The target was YojE, or possibly a single domain of it: MTSVNELAAAYRSLWKNRQLDVDDMSSLHEAIRDDLLDARTHPRARKSLHQKYVLAVERILESAVRHDHQLQLISLHTKKLRELIQNEGRNHS

The starting binder was a nanobody of 114 residues: QVQLVESGGGLVQAEGSLRLSCLVSGDISSDSSLGWYRQAPGKQREFVARITSDGKLKYADSVRGRFTISKDNSKKTLYLQMGSLQPEDTAVYYCRLSSYGIYWGQGTQVTVSS

A model of the two together, with the target as the first chain:
């Protein structure tokens, strides 16, 4: 049993109306990326990366998730945001 | 720029087999995920199978045991081997990439006759 399993469970607990296939770091990173990209929303109605990041952090902070897991989840979202912003020009070209 | 081009669809008899291909071009991140979705007439697009960036395979319950997803990184190609096909597998099949963005191919039609 690793901290990854606990972190994945913490992430899944943030959502009341989703069944998430998140059980390891790879699927956790993918879920975070998809959420920040607003992948479940029609492209014309999608929120910006920054809007999605704020919503994600608020969701984490308002949750019952243990504080050390909250910090780790926020860190993962922050790292992913930096990656996506840094490569935003690639999405236009 | 990222492009996804599906091929390999067609008409096949029930219990038959078909292999779909998806050629991926352009710059993608090292932690990208590739998968297949399908949409039958009058239904919402549904998940079929995907490969995570670390190689784990995930399948919808309806296709587990009958379909096999794989990729060939040297050819930049994602595959879906479909066996034991049934009329309810009839749909347009789409390749999906989650990378620096969310990308879809234009789809390839699979029709399974009874």
């Amino acid at each position: 049993m690793t901290s990854v399993n606990e972190l994945a469970a913490a992430y899944r607990s943030l959502w009341k109306n989703r069944q998430l296939d998140v059980d390891d770091m790879s699927s956790l990173h993918e879920a975070i990326r998809d959420d920040l990209l607003d992948a479940r929303t029609h492209p014309r109605a999608r929120k910006s990366l920054h809007q999605k990041y704020v919503l994600a952090v608020e969701r984490i902070l308002e949750s019952a998730v243990r504080h050390d897991h909250q910090l780790q989840l926020i860190s993962l979202h922050t790292k992913k945001l930096r990656e996506l912003i840094q490569n935003e020009g690639r999405n236009h070209s | 720029q990222v492009q996804l081009v599906e091929s390999g669809g067609g008409l096949v008899q029930a219990e038959g087999s078909l292999r779909l291909s998806c050629l991926v071009s352009g710059d993608i991140s090292s932690d990208s995920s590739l998968g297949w979705y399908r949409q039958a007439p009058g239904k919402q697009r549904e998940f079929v199978a995907r490969i995570t960036s670390d190689g784990k395979l995930k399948y919808a319950d309806s296709v587990r045991g009958r379909f096999t997803i794989s990729k060939d990184n040297s050819k930049k190609t994602l595959y879906l081997q479909m066996g034991s096909l049934q009329p309810e597998d009839t749909a347009v099949y789409y390749c999906r990439l989650s990378s620096y963005g969310i990308y879809w191919g234009q789809g390839t039609q699979v029709t399974v006759s009874s």

The site was largely helical and rich in charge. One stretch of the target presented Ser26, Ser27, His29, Glu30, Arg33, Asp34 and Leu37, flanked by an acidic loop bearing Asp21, Asp23 and Asp24 and by a loop bearing Ala39. A second stretch contributed Lys80, Glu83, Leu84 and Asn87, with Arg90 and Asn91 beyond. The nanobody's CDR2 faced the acidic loop and Glu30, while CDR1 and CDR3 converged on Arg33 and extended toward the second stretch.

All structures and effects described here were computed, and none was confirmed by experiment. Residues are numbered sequentially along each chain, without an antibody numbering scheme. Each step altered the nanobody and was compared with the baseline, the best design up to that point.

The first step put asparagine in place of Tyr100, in CDR3, and the variant ranked far worse. The tyrosine had rested against the target's Asn87 and Arg90, with a backbone hydrogen bond to Asn91. With asparagine, the complex could not be modelled reliably. In this setting, the smaller side chain may have been unable to stand in for the ring.

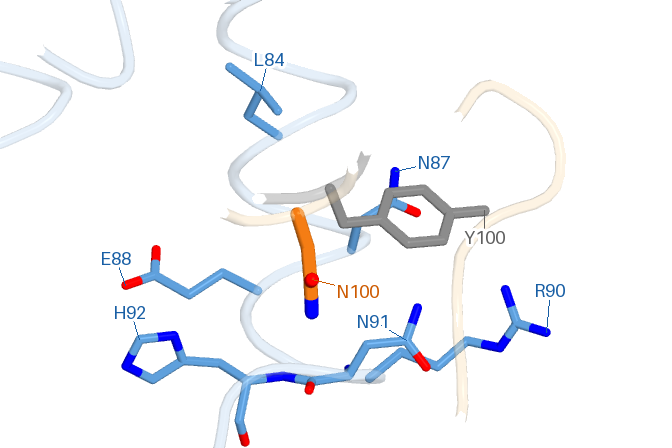
Asparagine in place of Tyr100 near the target's Asn87, Arg90 and Asn91, with the old side chain gray, the new one orange and target residues blue. In every panel, a dashed line is a polar contact in that particular model; a bond that most other predictions lack is treated as absent in the text.

Lysine in place of the neighboring Gly101 was predicted to impair binding. The glycine had only grazed the target's Leu37 and Asn91, yet the variant found no convincing position on the target. Glycine permits backbone angles that other residues resist, so its role may have been to shape the loop.

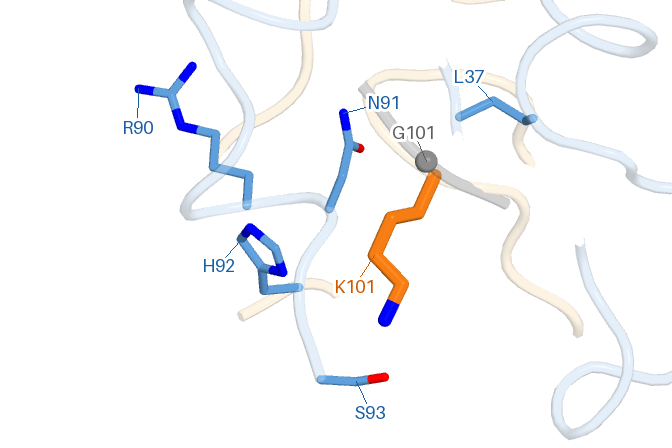
Lysine in place of Gly101, with the target's Leu37, Arg90 and Asn91.

With asparagine in place of Gly101, the design ranked far worse, and its placement was again uncertain. Since a shorter, neutral side chain also failed, lysine's charge was unlikely to be the whole explanation. The position seemed to need glycine's flexibility or its small size.

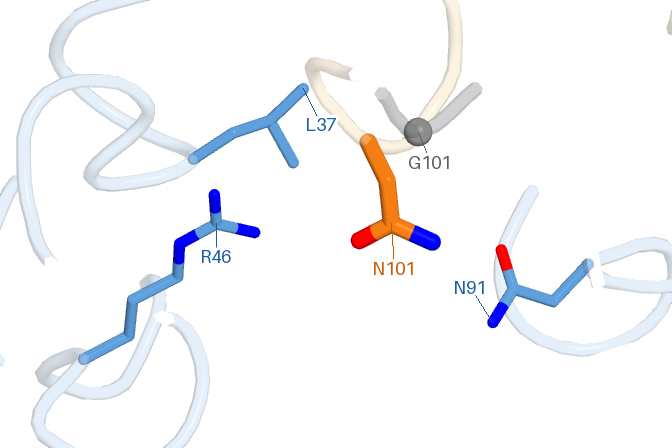
Asparagine in place of Gly101, with the target's Leu37, Arg46 and Asn91.

Asparagine in place of Ser32, in CDR1, left the ranking about the same. Both side chains made only glancing contact with the target's Arg33. In CDR2, Lys58 gained a hydrogen bond to the backbone of the target's Asp21, while Arg50 lost its salt bridge to that residue and Asp54 eased away from the target's Ser26. These shifts apparently balanced, and serine was kept.

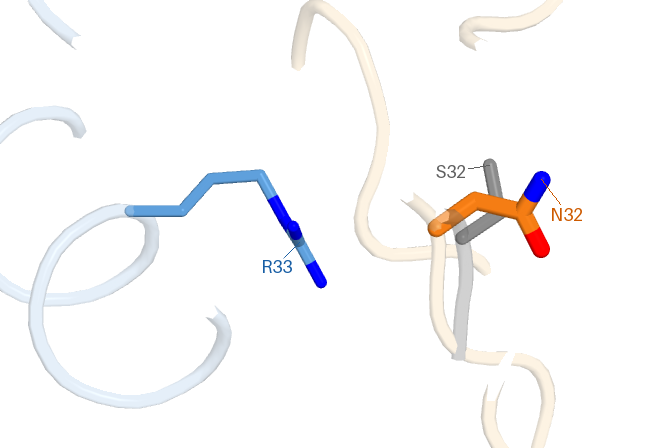
Asparagine in place of Ser32, beside the target's Arg33.

Next came proline in place of Arg96, at the base of CDR3, which ranked far worse. The arginine had formed a salt bridge with the target's Asp34, and without it no dependable binding arrangement emerged. Proline both removes the charge and constrains the backbone, and either could have been responsible.

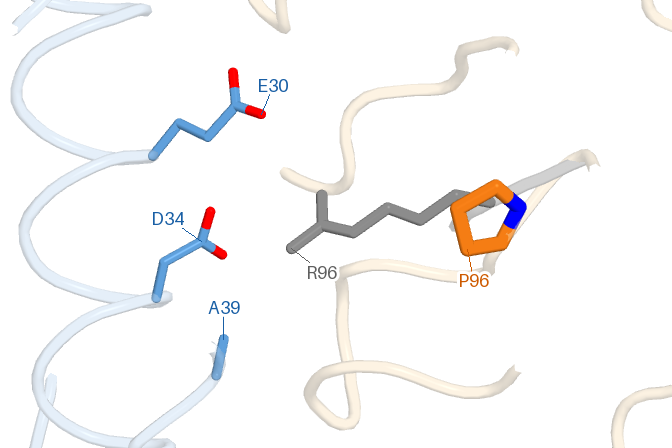
Proline in place of Arg96, overlaid on the baseline pose, with the target's Glu30, Asp34 and Ala39.

Arginine in place of Ser99, also in CDR3, was predicted to impair binding severely. The serine had lain in light contact with the target's Arg33, Leu37 and Leu84, whereas the variant could not be placed with confidence. A long, positive side chain was plausibly ill suited to a spot bordered by another arginine and by leucines.

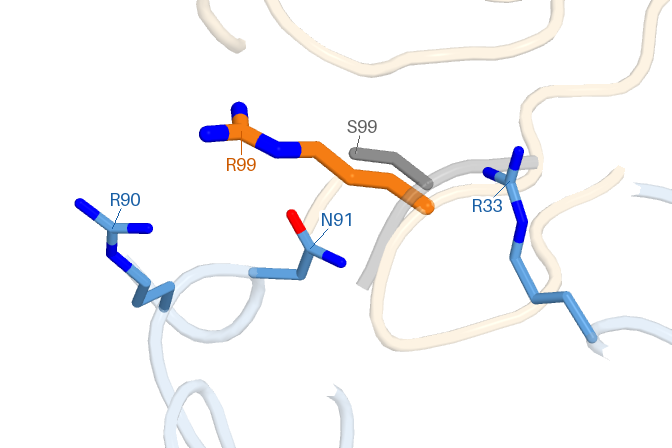
Arginine in place of Ser99, with the target's Arg33, Arg90 and Asn91.

The following step combined alanine in place of Ser29, in CDR1, with tyrosine in place of Ser53, in CDR2, and it ranked better. Ser29 had merely brushed the target's Arg33, and the alanine made no lasting contact. Ser53 had hydrogen-bonded to the target's Ser26; the tyrosine instead lay against Ser26 and His29 and made a backbone hydrogen bond to Glu30. The binder's Lys58 also gained a salt bridge to the target's Asp24. The ring's broader contact was an appealing explanation, but neither replacement was tested alone. Both entered the baseline.

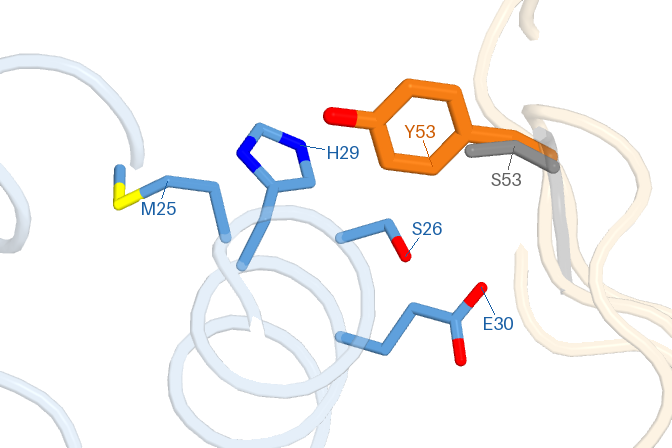
Tyrosine in place of Ser53, with the target's Met25, Ser26, His29 and Glu30.

Tyrosine in place of Thr52, next door in CDR2, was predicted to improve binding and was carried forward. Threonine had touched only the target's Glu30, whereas the ring spread across Ser26, Ser27 and Glu30. Around it, the binder's Arg96 gained a salt bridge to Glu30 and Lys58 a hydrogen bond to the backbone of Asp21. In exchange, the binder's Ser33 and Tyr53 loosened their contact with Glu30, and Arg50 gave up its salt bridge to Asp21. Small serines leave a helix surface open to a flat ring, and covering that surface probably outweighed the losses.

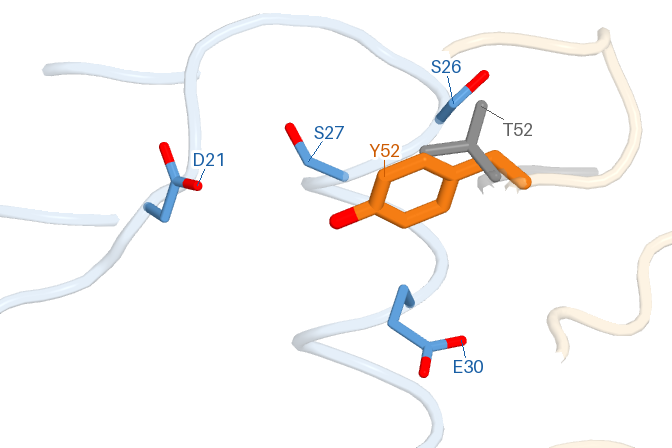
Tyrosine in place of Thr52, with the target's Asp21, Ser26, Ser27 and Glu30.

The design with glycine in place of Ser98, in CDR3, ranked far worse. The serine had hydrogen-bonded to the target's Arg33 and Asp34, with a further bond from its backbone to Arg33. The glycine variant yielded no trustworthy complex. A hydroxyl can both donate and accept hydrogen bonds, which suits adjacent opposite charges; its loss, perhaps with added looseness in the loop, was the likely cause.

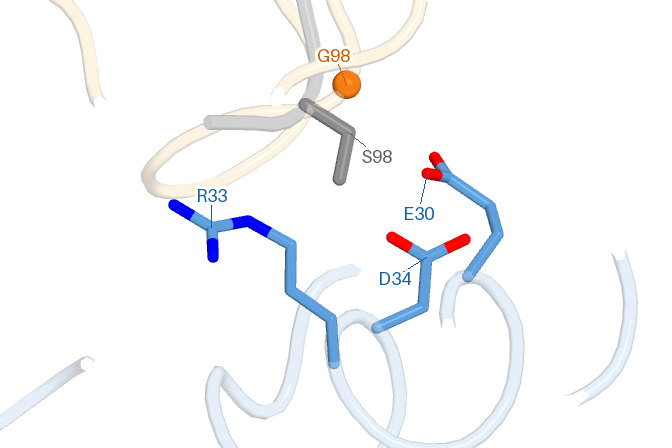
Glycine in place of Ser98, with the target's Glu30, Arg33 and Asp34.

Glutamate in place of Asp31, in CDR1, also ranked far worse. Aspartate had formed salt bridges with the target's Arg33 and Lys80, despite the like charge of Glu83 nearby. Glutamate kept the Lys80 bridge and the backbone hydrogen bond to Arg33, but lost the Arg33 bridge and remained close to Glu83. CDR2 contacts slipped as well, including the bridge from Arg50 to the target's Glu30. The charge was unchanged, so the extra methylene had presumably put the carboxylate out of register.

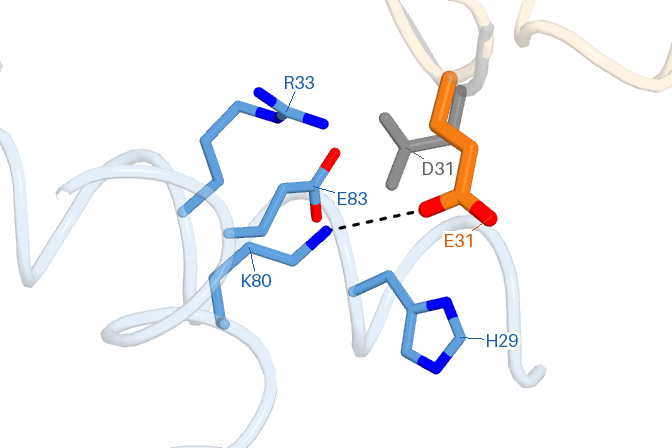
Glutamate in place of Asp31, with the target's His29, Arg33, Lys80 and Glu83.

Serine in place of Tyr52 was predicted to impair binding. It offered a hydrogen bond to the target's Glu30 but surrendered the ring's coverage of Ser26, Ser27 and Glu30. The binder's Ser33 traded its hydrogen bond to Glu30 for simple contact, and Arg96 lost its bridge to the same residue. A local polar bond appeared to be a poor substitute for a broad surface.

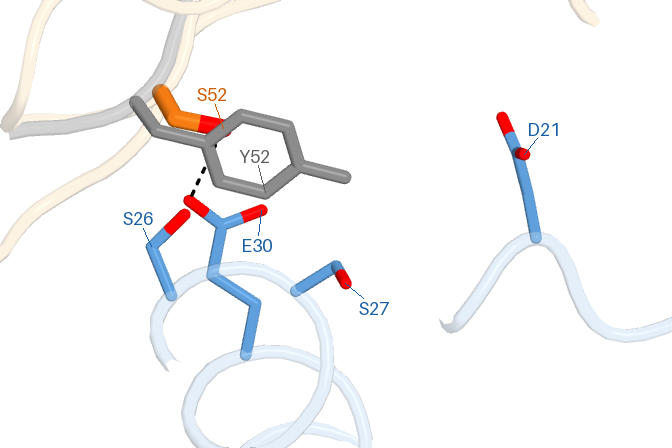
Serine in place of Tyr52, with the target's Ser26, Ser27 and Glu30.

When histidine was put in place of Lys58, in CDR2, the design ranked worse. Lysine had made salt bridges to the target's Asp21 and Asp23. Histidine still touched Asp21 and hydrogen-bonded to it, but formed neither bridge. Being shorter and mostly uncharged at neutral pH, it was probably a weaker match for the acidic loop.

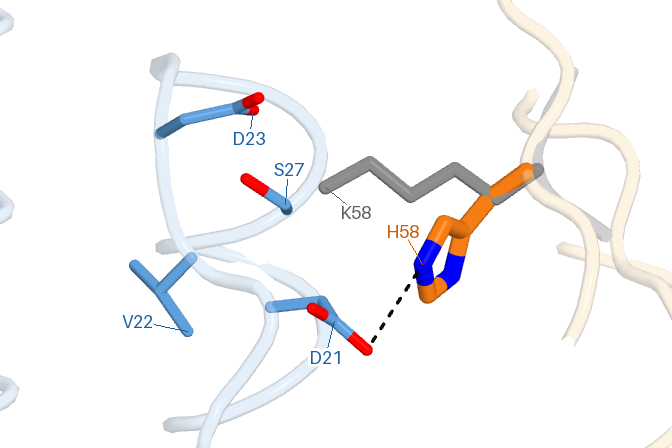
Histidine in place of Lys58, with the target's Asp21, Val22 and Asp23.

Tryptophan in place of Asp31 was predicted to impair binding greatly, and the resulting pose was too uncertain to interpret. The bulky, neutral indole could not reproduce aspartate's salt bridges to the target's Arg33 and Lys80. It also removed the like-charge pairing with Glu83, but any such relief was evidently insufficient.

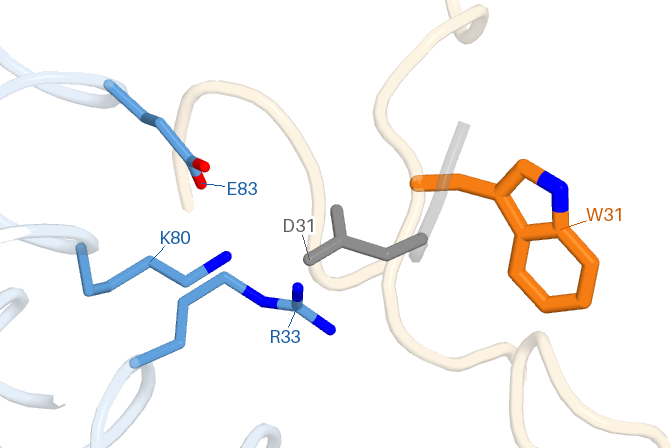
Tryptophan in place of Asp31, overlaid on the baseline pose, with the target's Arg33, Lys80 and Glu83.

Arginines in place of both Ser98 and Ser99 ranked far worse, with no credible docked arrangement. The pair removed the hydroxyl that had engaged the target's Arg33 and Asp34, and brought bulk and positive charge near Arg33. Arginine at position 99 had already been damaging alone, so the separate effect at position 98 could not be judged.

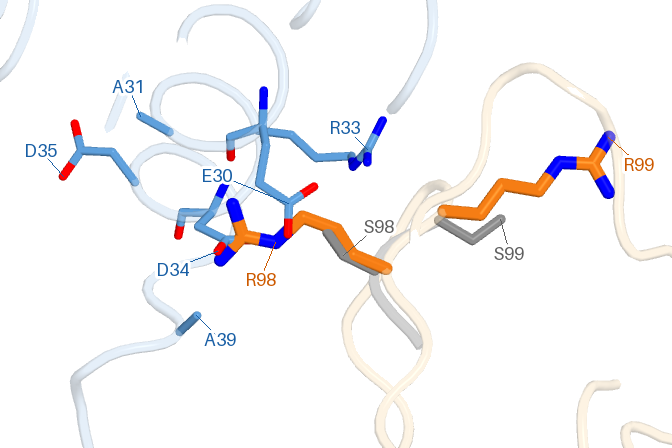
Arginines in place of Ser98 and Ser99, overlaid on the baseline pose, with the target's Glu30, Arg33, Asp34 and Asp35.

Aspartate in place of Tyr53, together with glutamine in place of Ser99, ranked worse. The tyrosine's contact with the target's Ser26 disappeared, and aspartate found no stable partner. Glutamine preserved serine's faint contacts with the target's Arg33, Leu37 and Leu84. The visible loss was thus at position 53, where a negative charge may also have been unwelcome near an acidic surface, although the paired step could not assign the blame.

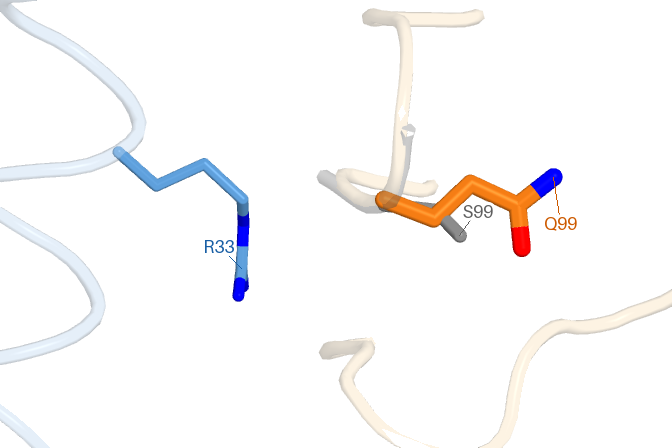
Glutamine in place of Ser99, beside the target's Arg33.

Asparagine in place of Tyr100 was then tried on the current baseline, and this time it ranked better and was adopted. The tyrosine by now touched only the target's Asn87, having lost its earlier contacts with Arg90 and Asn91, and asparagine maintained that contact. Elsewhere, the binder's Asp31 came against the target's His29 and hydrogen-bonded to it, and the binder's Ser33 gained a hydrogen bond to Arg33. With less for the ring to do, a smaller residue may have let CDR1 settle more closely. The same replacement had thus given opposite results on two backgrounds.

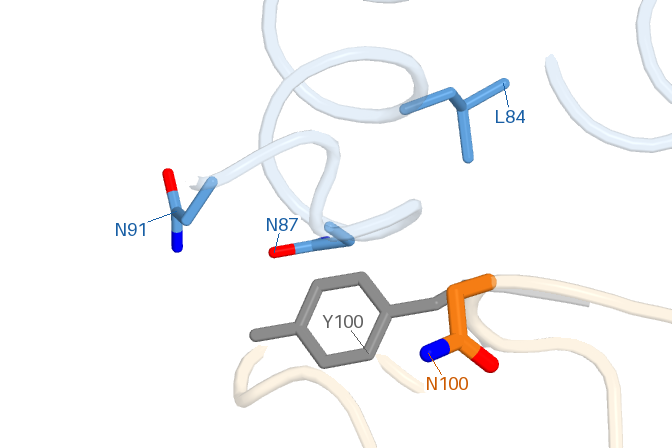
Asparagine in place of Tyr100, with the target's Leu84, Asn87 and Asn91.

Phenylalanine in place of Asp31, combined with alanine in place of Gly101, ranked far worse and left the nanobody's position unresolved. The aspartate had been engaging the target's His29, Arg33 and Lys80, while the glycine skimmed Leu37. Both positions had resisted earlier replacements, and either change might have sufficed.

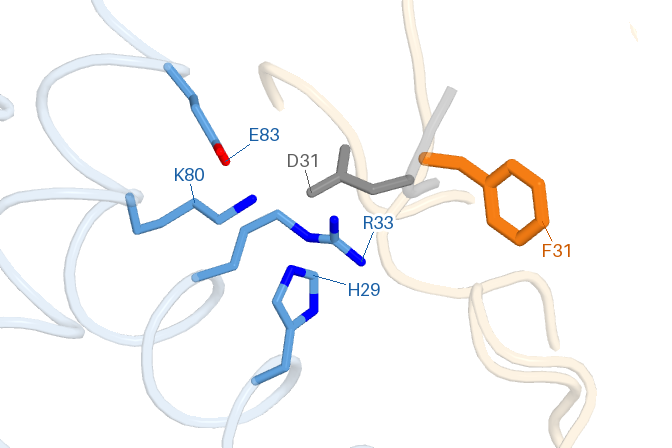
Phenylalanine in place of Asp31, overlaid on the baseline pose, with the target's His29, Arg33, Lys80 and Glu83.

A large impairment of binding was predicted for proline in place of Asp31 with arginine in place of Lys56, in CDR2. No reliable complex was obtained. Lys56 had bridged to the target's Asp24 and touched Ser26, and arginine at least conserved its charge. Proline removed the carboxylate and restricted the CDR1 backbone, making it the likelier culprit, though the two were not separated.

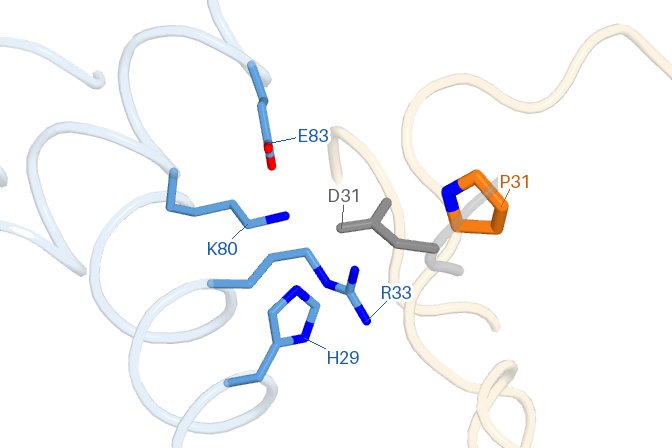
Proline in place of Asp31, overlaid on the baseline pose, with the target's His29, Arg33, Lys80 and Glu83.

Asparagine in place of Tyr52 ranked far worse. It touched and hydrogen-bonded to the target's Ser26 but no longer reached Ser27 or Glu30. The binder's Asp31 lost its hold on His29, and Arg50 its bridge to Glu30. New links from Tyr53 to the target's His29 and from Lys58 to Asp24 did not compensate. Like threonine and serine, asparagine seemed too small to span this part of the helix.

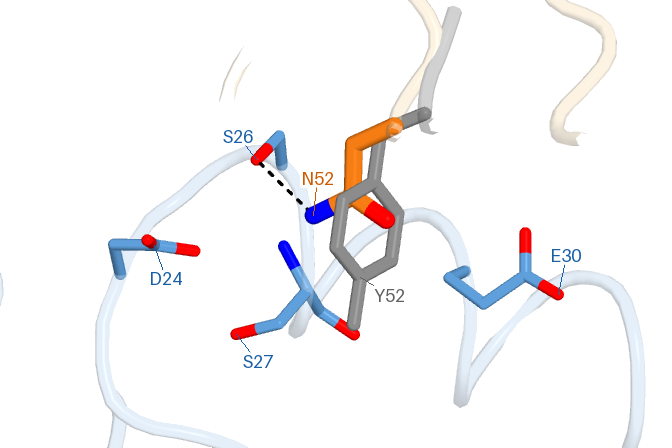
Asparagine in place of Tyr52, with the target's Ser26, Ser27 and Glu30.

The best design overall carried alanine in place of Ser29, tyrosines in place of Thr52 and Ser53, and asparagine in place of Tyr100. It ranked far better than the starting nanobody, and its interface was predicted with moderate confidence. Its sequence was: QVQLVESGGGLVQAEGSLRLSCLVSGDIASDSSLGWYRQAPGKQREFVARIYYDGKLKYADSVRGRFTISKDNSKKTLYLQMGSLQPEDTAVYYCRLSSNGIYWGQGTQVTVSS

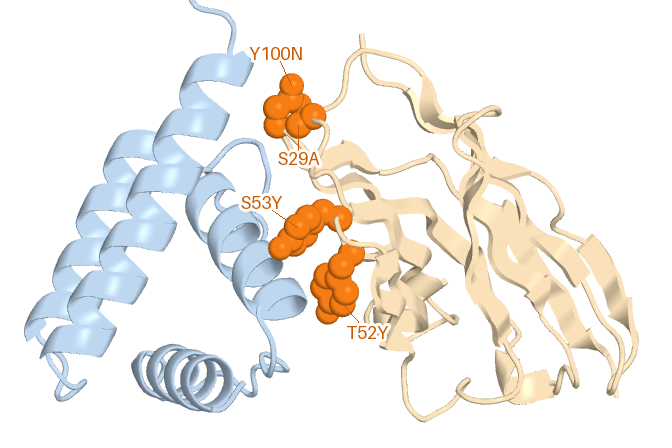
The final complex, with the target pale blue, the binder pale orange and the side chains that differ from the start shown as orange spheres.

Taken together, the predictions favored a binder that matched this target's charges precisely and covered its exposed helix with aromatic rings. The target's Arg33 and Lys80 called for aspartate at binder position 31, where even glutamate fell short, and Arg33 and Asp34 were served by the small hydroxyl of Ser98. The acidic residues were met by positive side chains: Arg96 at Glu30 and Asp34, Arg50 at Glu30, Lys58 at Asp21 and Asp23, and Lys56 at Asp24. Of these, only Arg96 and Lys58 were replaced singly, and both were preferred to their substitutes.

Over the target's Ser26, Ser27 and Glu30, the predictions clearly favored tyrosine at position 52, with less direct support for its neighbor Tyr53. Asparagine at position 100 was favored only after the other retained replacements were in place. The changes to avoid were small polar residues at position 52, bulky or neutral ones at 31, arginine at 99, a side chain in place of Gly101, and the loss of charge at 58 or 96.